# A nanobody against the helices and strands of a NIPSNAP protein

The surface this nanobody covers, on a NIPSNAP family protein from a Chloroflexota bacterium, spans helices, neighbouring strands and a connecting loop. It mixes aromatic side chains with acidic and basic ones. Every effect on binding described here comes from a computational assessment of modelled structures, with nothing measured by experiment.

Target sequence: MLYELREYYTEPGLMYKLHARFRNHTLAIWDRLGIEVVGFWEELVGNNQRLTYIIRFKDMADREAKWGAFISDPEWQRVKAETEADGQFVSWVENRLMRPTDYSPLS

Starting nanobody: QVQLVESGGGLVQAEGSLRLSCLVSGDALSLYSVGWYRQAPGKQREFVARINARGRTKYADSVRGRFTISKDNSKKTLYLQMGSLQPEDTAVYYCRLDDEGDYWGQGTQVTVSS

A model of the two together, with the target as the first chain:
Amino acid sequence: MLYELREYYTEPGLMYKLHARFRNHTLAIWDRLGIEVVGFWEELVGNNQRLTYIIRFKDMADREAKWGAFISDPEWQRVKAETEADGQFVSWVENRLMRPTDYSPLS
Amino acid sequence: QVQLVESGGGLVQAEGSLRLSCLVSGDALSLYSVGWYRQAPGKQREFVARINARGRTKYADSVRGRFTISKDNSKKTLYLQMGSLQPEDTAVYYCRLDDEGDYWGQGTQVTVSS
Repeated sequence: MLYELREYYTEPGLMYKLHARFRNHTLAIWDRLGIEVVGFWEELVGNNQRLTYIIRFKDMADREAKWGAFISDPEWQRVKAETEADGQFVSWVENRLMRPTDYSPLS
Repeated sequence: QVQLVESGGGLVQAEGSLRLSCLVSGDALSLYSVGWYRQAPGKQREFVARINARGRTKYADSVRGRFTISKDNSKKTLYLQMGSLQPEDTAVYYCRLDDEGDYWGQGTQVTVSS
């Protein structure tokens, strides 16, 4: 399996908009597109403007196909435009594509 | 879907300047963070600079003060103004849509001779 860790950094005070978009829109779109979520984490201690999540794919080809479908999806493009009508609330995204080690409980 | 086309690469002497351009299809430049990455032979691709939809910029430490990222939404073009170029800046430079889109251009070669 291929795992992707993503870190979203929000504009100050706008994390609630990011949570709302995931809760109300993005997770349903990912489910329709077959994008598998491992988990979402917010920090109890650390950076309160950072949301961390992990998704997974079969391999790089699967990632390119499914992520490509997501970013070109008409429902997603409408949701992003509507939720960001008053301005972008995600300042930066960082990602890492990872393979599990042989001792990882996730394979 | 989203297309990114780099241009402006070439051969330049050390201490010289060069301006890279990236044409970005549709409205992606106004909606997403975009940036420049580079890859020298035998090395990993590395971050150079990025600009978000609100116009905020970030630079790698190795280029801060020498390179300037900018964009023109009406021309759908991302720019990288590179000054005080050194041989270590020799690489293929890639334009990237690095918001949720994560698209890459094909790259443009920059070669800095001593």

Numbering is sequential along each chain and follows no antibody scheme. Target residues are labelled as such, and all others belong to the binder, whose recognition loops are CDR1, CDR2 and CDR3. Each candidate is made from the best design so far, the incumbent, and replaces it only if predicted to bind better.

## CDR3 and its neighbours at the helical face

With D99E in CDR3, the binder is predicted to bind about as before. Asp99 forms a salt bridge with target Lys80, whereas the longer Glu99 rests against target Val93 and hydrogen-bonds through its backbone to target Arg6. The new contacts may offset the lost one, and Asp99 stays.

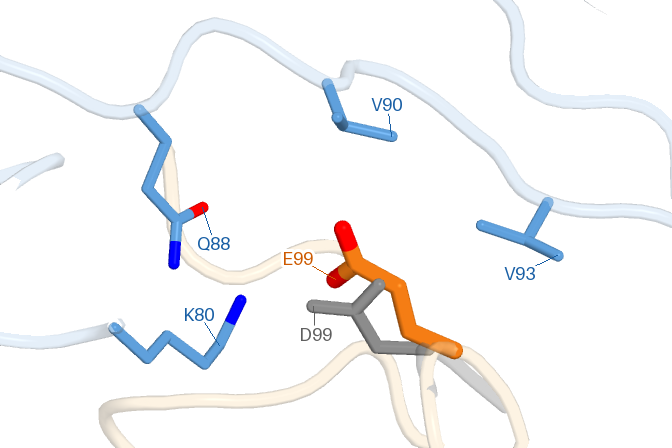
D99E near target Lys80 and Val93, with the old side chain gray, the new one orange and target residues blue. Throughout, dashed lines are the polar contacts of just the one model drawn; the discussion ignores those that don't recur across predictions.

The Y32L+D99N candidate is predicted to bind less tightly than the incumbent. Tyr32 in CDR1 lies against target Lys80, the same residue that pairs with Asp99. With both ring and charge removed, the model finds no reliable placement for the binder. Losing hold of that lysine is a plausible cause, though neither mutation is isolated.

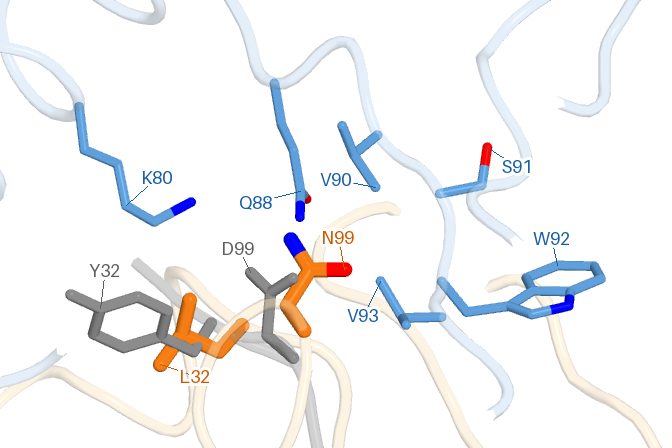
Y32L+D99N with target Lys80, Gln88 and Trp92.

Given D102G in CDR3, predicted binding stays level. Asp102 pairs with target Arg63 but sits near the like charge of target Glu4, while glycine only grazes that arginine. Leu31 now meets target Lys80, and Glu100 gains hydrogen bonds to target Arg63 and Trp67. Gains and losses appear to cancel, and Asp102 is retained.

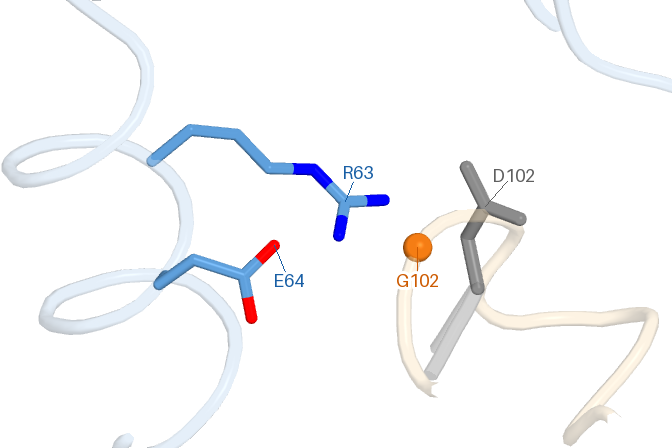
D102G by target Arg63 and Glu64, with the old binder laid onto the new pose.

In terms of predicted binding, A53D+R96S leaves the binder on par with the incumbent. Ala53 in CDR2 touches target Gln88 and bonds to it through the backbone, whereas Asp53 lies near the like-charged target Glu84. In CDR3, Ser96 gives up the hydrogen bond from Arg96 to target Asn95. These contacts do not explain the tie, and neither mutation is kept.

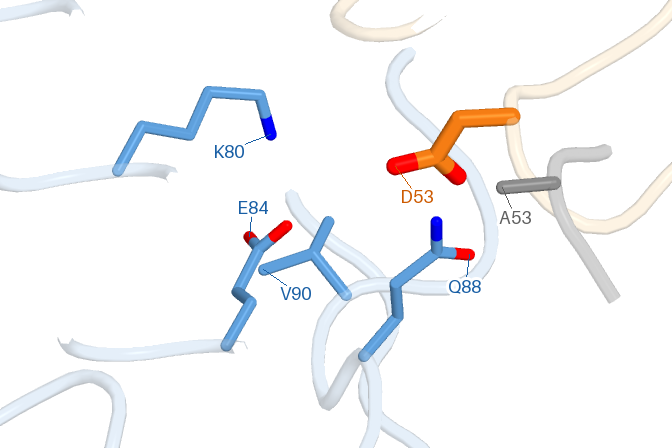
A53D with target Lys80, Glu84 and Gln88.

Applied to the incumbent, Y32R+D99Y is predicted to disfavor binding. It removes the ring and the acid that meet target Lys80, and no dependable pose emerges. Arginine near a lysine could add repulsion, but its effect cannot be separated from that of the bulky Tyr99.

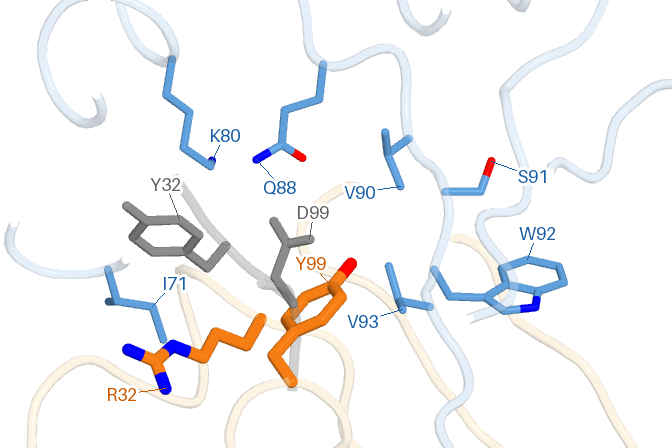
Y32R+D99Y with target Ile71, Lys80 and Trp92.

## Along and beside the strand bearing target Trp92

With N52Y in CDR2, the binder is predicted to bind more readily. Asn52 lies against target Trp92, while the larger Tyr52 settles against target Gln88. Arg54 loses its hydrogen bond to the backbone of that glutamine, and Lys58 leaves target Trp92. The ring's broad face may suit this loop well enough to outweigh those losses. N52Y is carried forward.

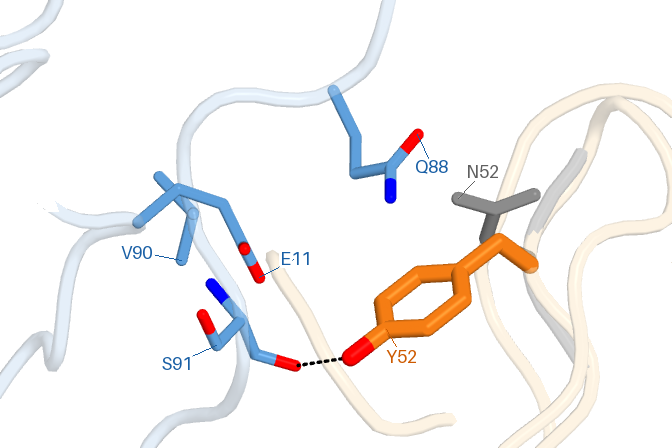
N52Y by target Gln88 and Ser91, with the old binder laid onto the new pose.

The R96D candidate is expected to bind far less tightly than the incumbent. Arg96 here hydrogen-bonds to the backbone of target Val93, and the aspartate version cannot be placed with confidence. Serine was tolerated in an earlier pair, so the trouble may be an added negative charge near target Glu94 more than the missing arginine.

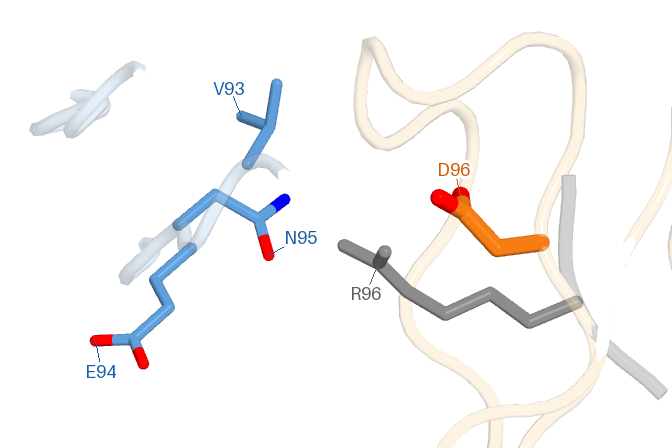
R96D with target Val93, Glu94 and Asn95.

Given G101R in CDR3, modelled binding drops sharply. Gly101 just brushes target Trp67 and Ile71, and with arginine the complex has no trustworthy pose. A long, charged side chain probably fits poorly where the loop passes these hydrophobic residues.

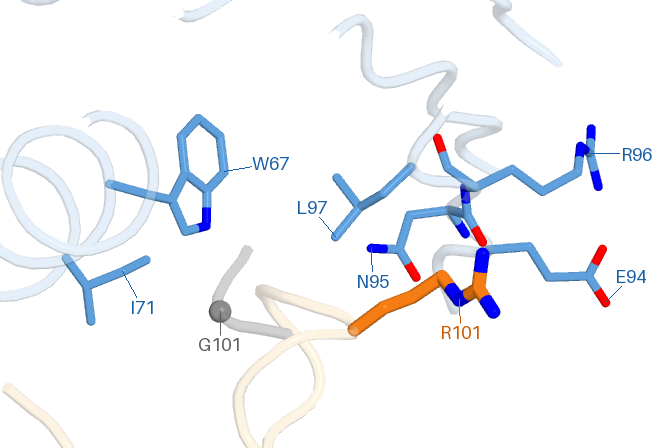
G101R by target Trp67 and Ile71, with the variant laid onto the earlier design's pose.

For predicted binding, S33R+R50T makes the binder superior to the incumbent. Ser33 in CDR1 has no lasting contact, but Arg33 lies against target Trp92, an aromatic surface well suited to a flat, positive group. In CDR2, Arg50 skims target Ser91 and Trp92, and Thr50 skims only the tryptophan. Framework Phe47 also reaches that ring, while Asp99 loses its bridge to target Lys80 and Glu100 its backbone bond to target Arg6. Better coverage of the tryptophan may explain the gain, and the mutations go forward together.

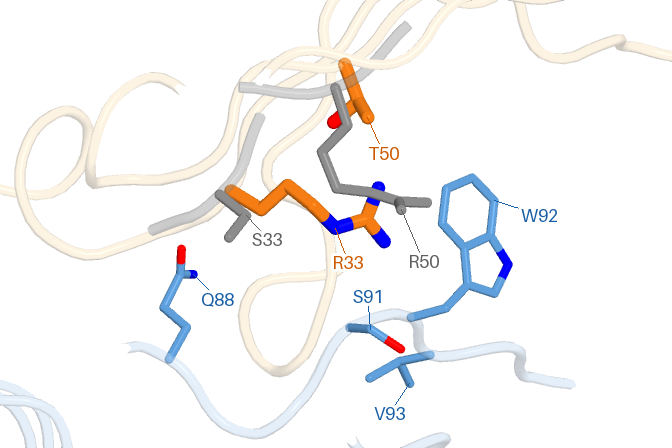
S33R+R50T with target Ser91, Trp92 and Val93.

## CDR3 between helix and strand

Applied to this incumbent, G101F strongly disfavors predicted binding. The backbone hydrogen bond from Gly101 to target Trp67 gives way to ring contacts with target Trp67, Phe70 and Ile71. Arg33 gains bonds to the target backbone, and Asp99 regains target Lys80. However, Arg33 and Phe47 leave target Trp92, and Tyr52 loses a bond to the backbone of target Ser91. Filling one patch seems to disturb another.

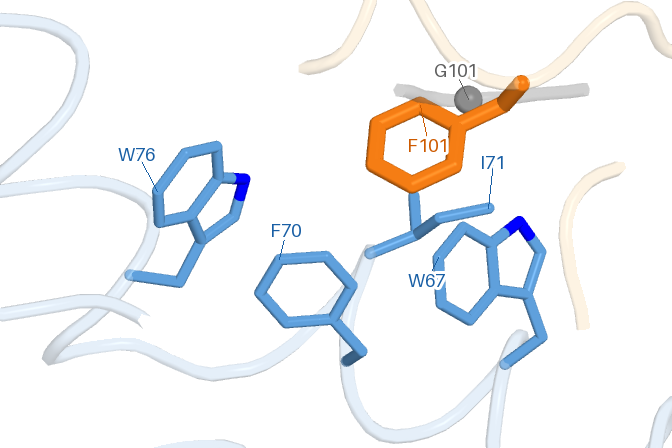
G101F with target Trp67, Phe70 and Ile71.

With D102G tried again, the binder is predicted to bind much less readily. Asp102, though still near target Glu4, now forms salt bridges with target Arg6 and Arg63 and hydrogen-bonds to target Asn95. Glycine leaves no convincing pose. The acid's richer network probably explains why a once neutral mutation has become costly.

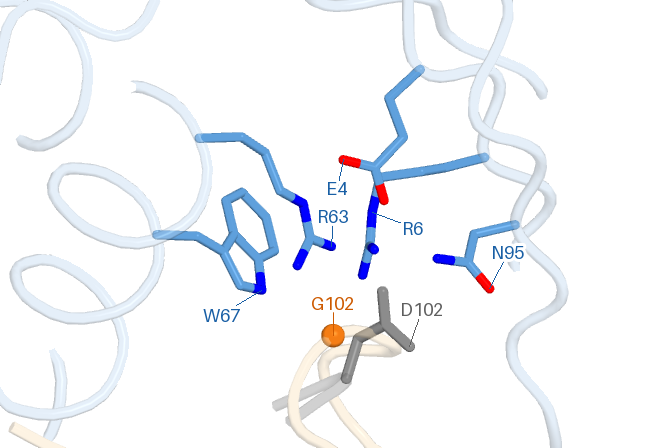
D102G with target Glu4, Arg6, Arg63 and Asn95.

The L97F+G101F candidate is computed to bind less tightly than the incumbent. Phe97 rests on target Ile71, which Leu97 hardly reaches, and Phe101 again trades a backbone bond for contact with target Trp67, Phe70 and Ile71. Despite polar gains elsewhere, Arg33 and Phe47 again come off target Trp92, and Tyr52 loses its bond to target Ser91. The repetition suggests that bulk at position 101 shifts the binder unfavorably.

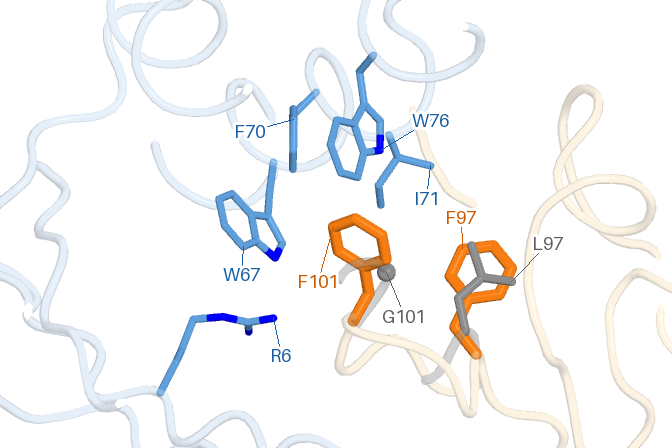
L97F+G101F with target Trp67, Phe70 and Ile71.

Given D98N, predicted binding rises greatly. Asp98 has no stable partner on the target, whereas Asn98 hydrogen-bonds to the backbone of target Val93. The side chains are similar in size, but the amide is neutral and can donate a hydrogen bond, which likely suits an exposed strand. Tyr32 gains contact with target Trp76, Leu97 with target Ile71, and Arg33 with the backbone of target Ser91, while Glu100 loses a backbone bond to target Trp67. D98N joins the incumbent.

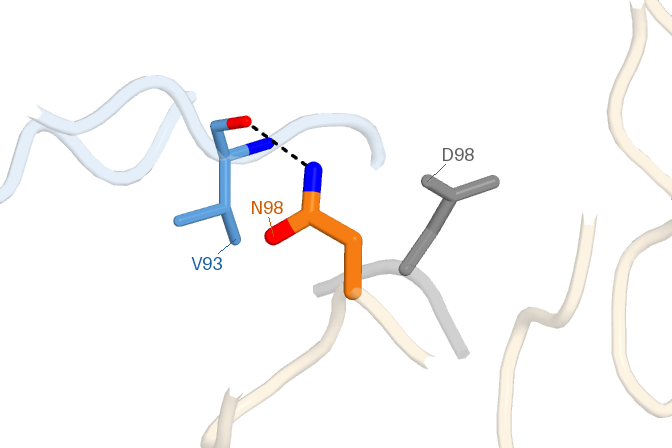
D98N with target Val93.

## CDR1, CDR2 and the surrounding contacts

In predicted binding, R54H makes the binder far inferior to the incumbent. Arg54 hydrogen-bonds to the backbone of target Glu84 and Ala85. His54 keeps only the former bond and touches target Gly87. Leu31 and Ala53 pick up contacts, but Tyr32 leaves its packing with target Trp76, Arg96 its bond to target Asn95, and Leu97 its contact with target Ile71. Arginine's reach may help seat the whole binder.

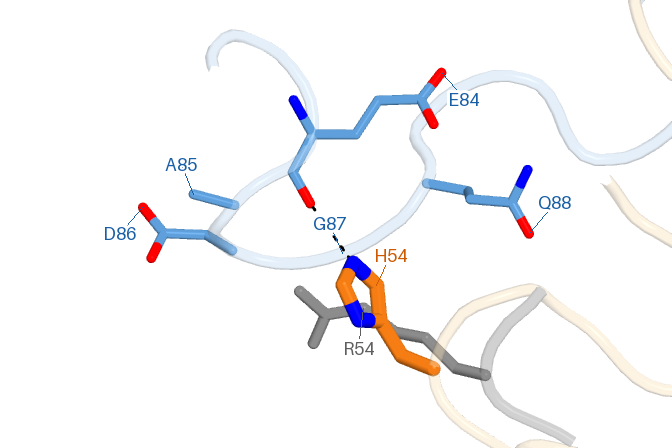
R54H with target Glu84, Ala85 and Gly87.

Applied to the incumbent, L31R+R54L is expected to disfavor binding heavily. Leu31 normally leans on target Gln77, and a leucine side chain at position 54 cannot replace the arginine's hydrogen bonds to the target loop. The pose becomes uncertain, and either mutation could be responsible.

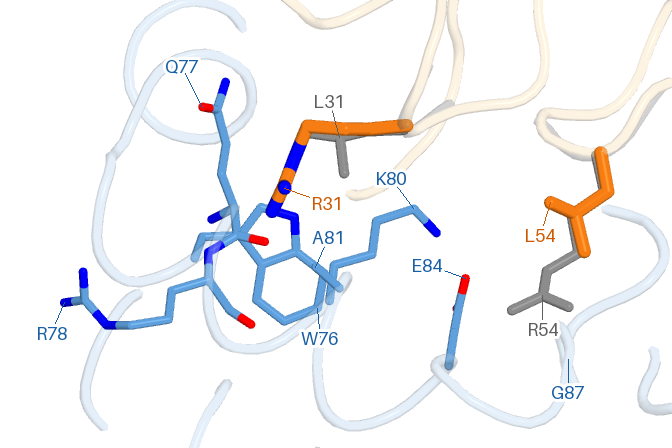
L31R+R54L by target Gln77 and Glu84, with the variant laid onto the earlier design's pose.

With Y32I+Y103K, the binder is predicted to bind far less readily. Tyr32 nestles among target Ile71, Trp76 and Lys80, hydrogen-bonding to the tryptophan and the isoleucine's backbone. Tyr103 in CDR3 bonds to target Glu64 and also covers target Gly68. Neither replacement holds a contact, and Arg54, Leu97 and Asn98 lose interactions too. Tyrosine's combination of ring and hydroxyl probably matters at one or both sites.

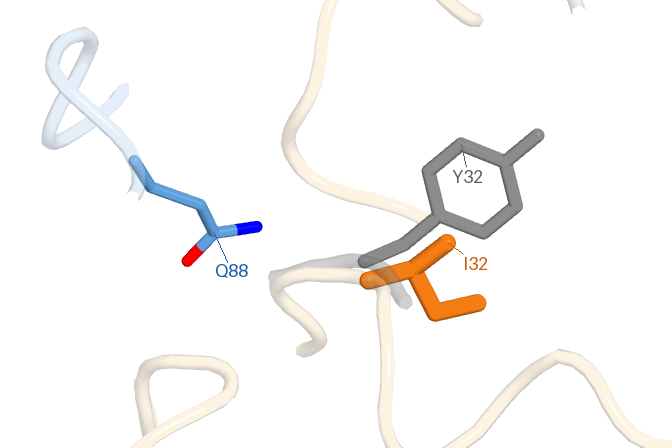
Y32I with target Gln88, the old binder laid onto the new pose.

The R33P candidate is modelled as binding much less tightly than the incumbent. Arg33 covers target Trp92 and bonds to the backbone of target Ser91, and no reliable pose survives its replacement. Proline lacks arginine's reach and hydrogen-bond donors, and may also distort CDR1.

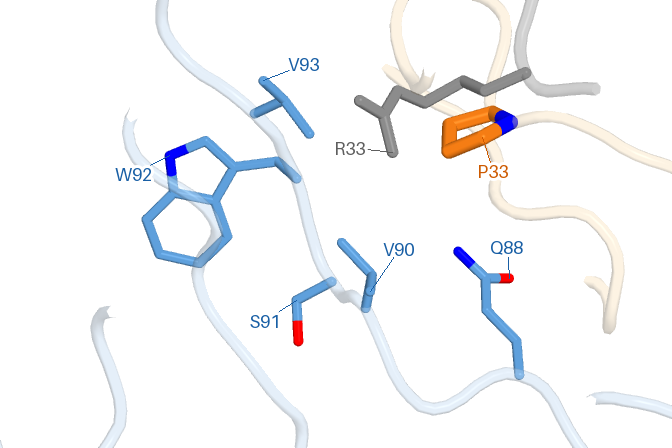
R33P with target Ser91 and Trp92.

Given Y52F+G101N, predicted binding falls steeply. Tyr52 rests on target Gln88 and bonds to the backbone of target Ser91, while Gly101 lightly touches target Arg6, Trp67, Phe70 and Ile71. The candidate has no well-defined placement. The missing hydroxyl, crowding at position 101, or both could account for this.

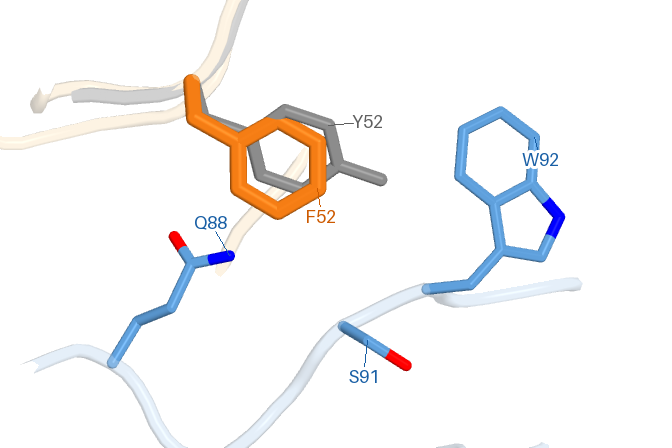
Y52F by target Gln88, Ser91 and Trp92, with the variant laid onto the earlier design's pose.

## The whole interface

The best design carries S33R+R50T+N52Y+D98N. It is predicted to bind far better than the starting nanobody, and its interface is modelled with confidence.

Final sequence: QVQLVESGGGLVQAEGSLRLSCLVSGDALSLYRVGWYRQAPGKQREFVATIYARGRTKYADSVRGRFTISKDNSKKTLYLQMGSLQPEDTAVYYCRLNDEGDYWGQGTQVTVSS

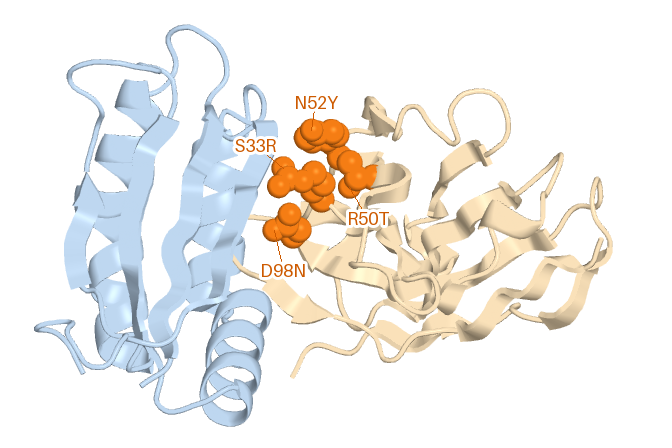
The final complex, with the target pale blue, the binder pale orange and side chains that differ from the start as orange spheres.

The predictions favor a binder that surrounds target Trp92 and hydrogen-bonds to the backbone on either side of it. Arg33, Phe47, Thr50 and Lys58 cover the ring, Arg33 and Tyr52 bond to target Ser91, and a neutral amide at position 98 reaches target Val93. The nearby loop favors a long donor, Arg54.

Toward the helices, the favored design keeps tyrosines at positions 32 and 103 and matches basic residues with acids. Asp99 pairs with target Lys80, Glu100 with target Arg21 and Lys80, and Asp102 with target Arg63. Glu100 is never mutated, so its value is inferred from contacts alone.

The predictions argue against an acid at position 96, proline at 33, shorter side chains at 54, and replacing Gly101, even with a ring that adds hydrophobic contact. They also favor keeping Asp102 once its polar network has formed, however dispensable it looks in the starting design.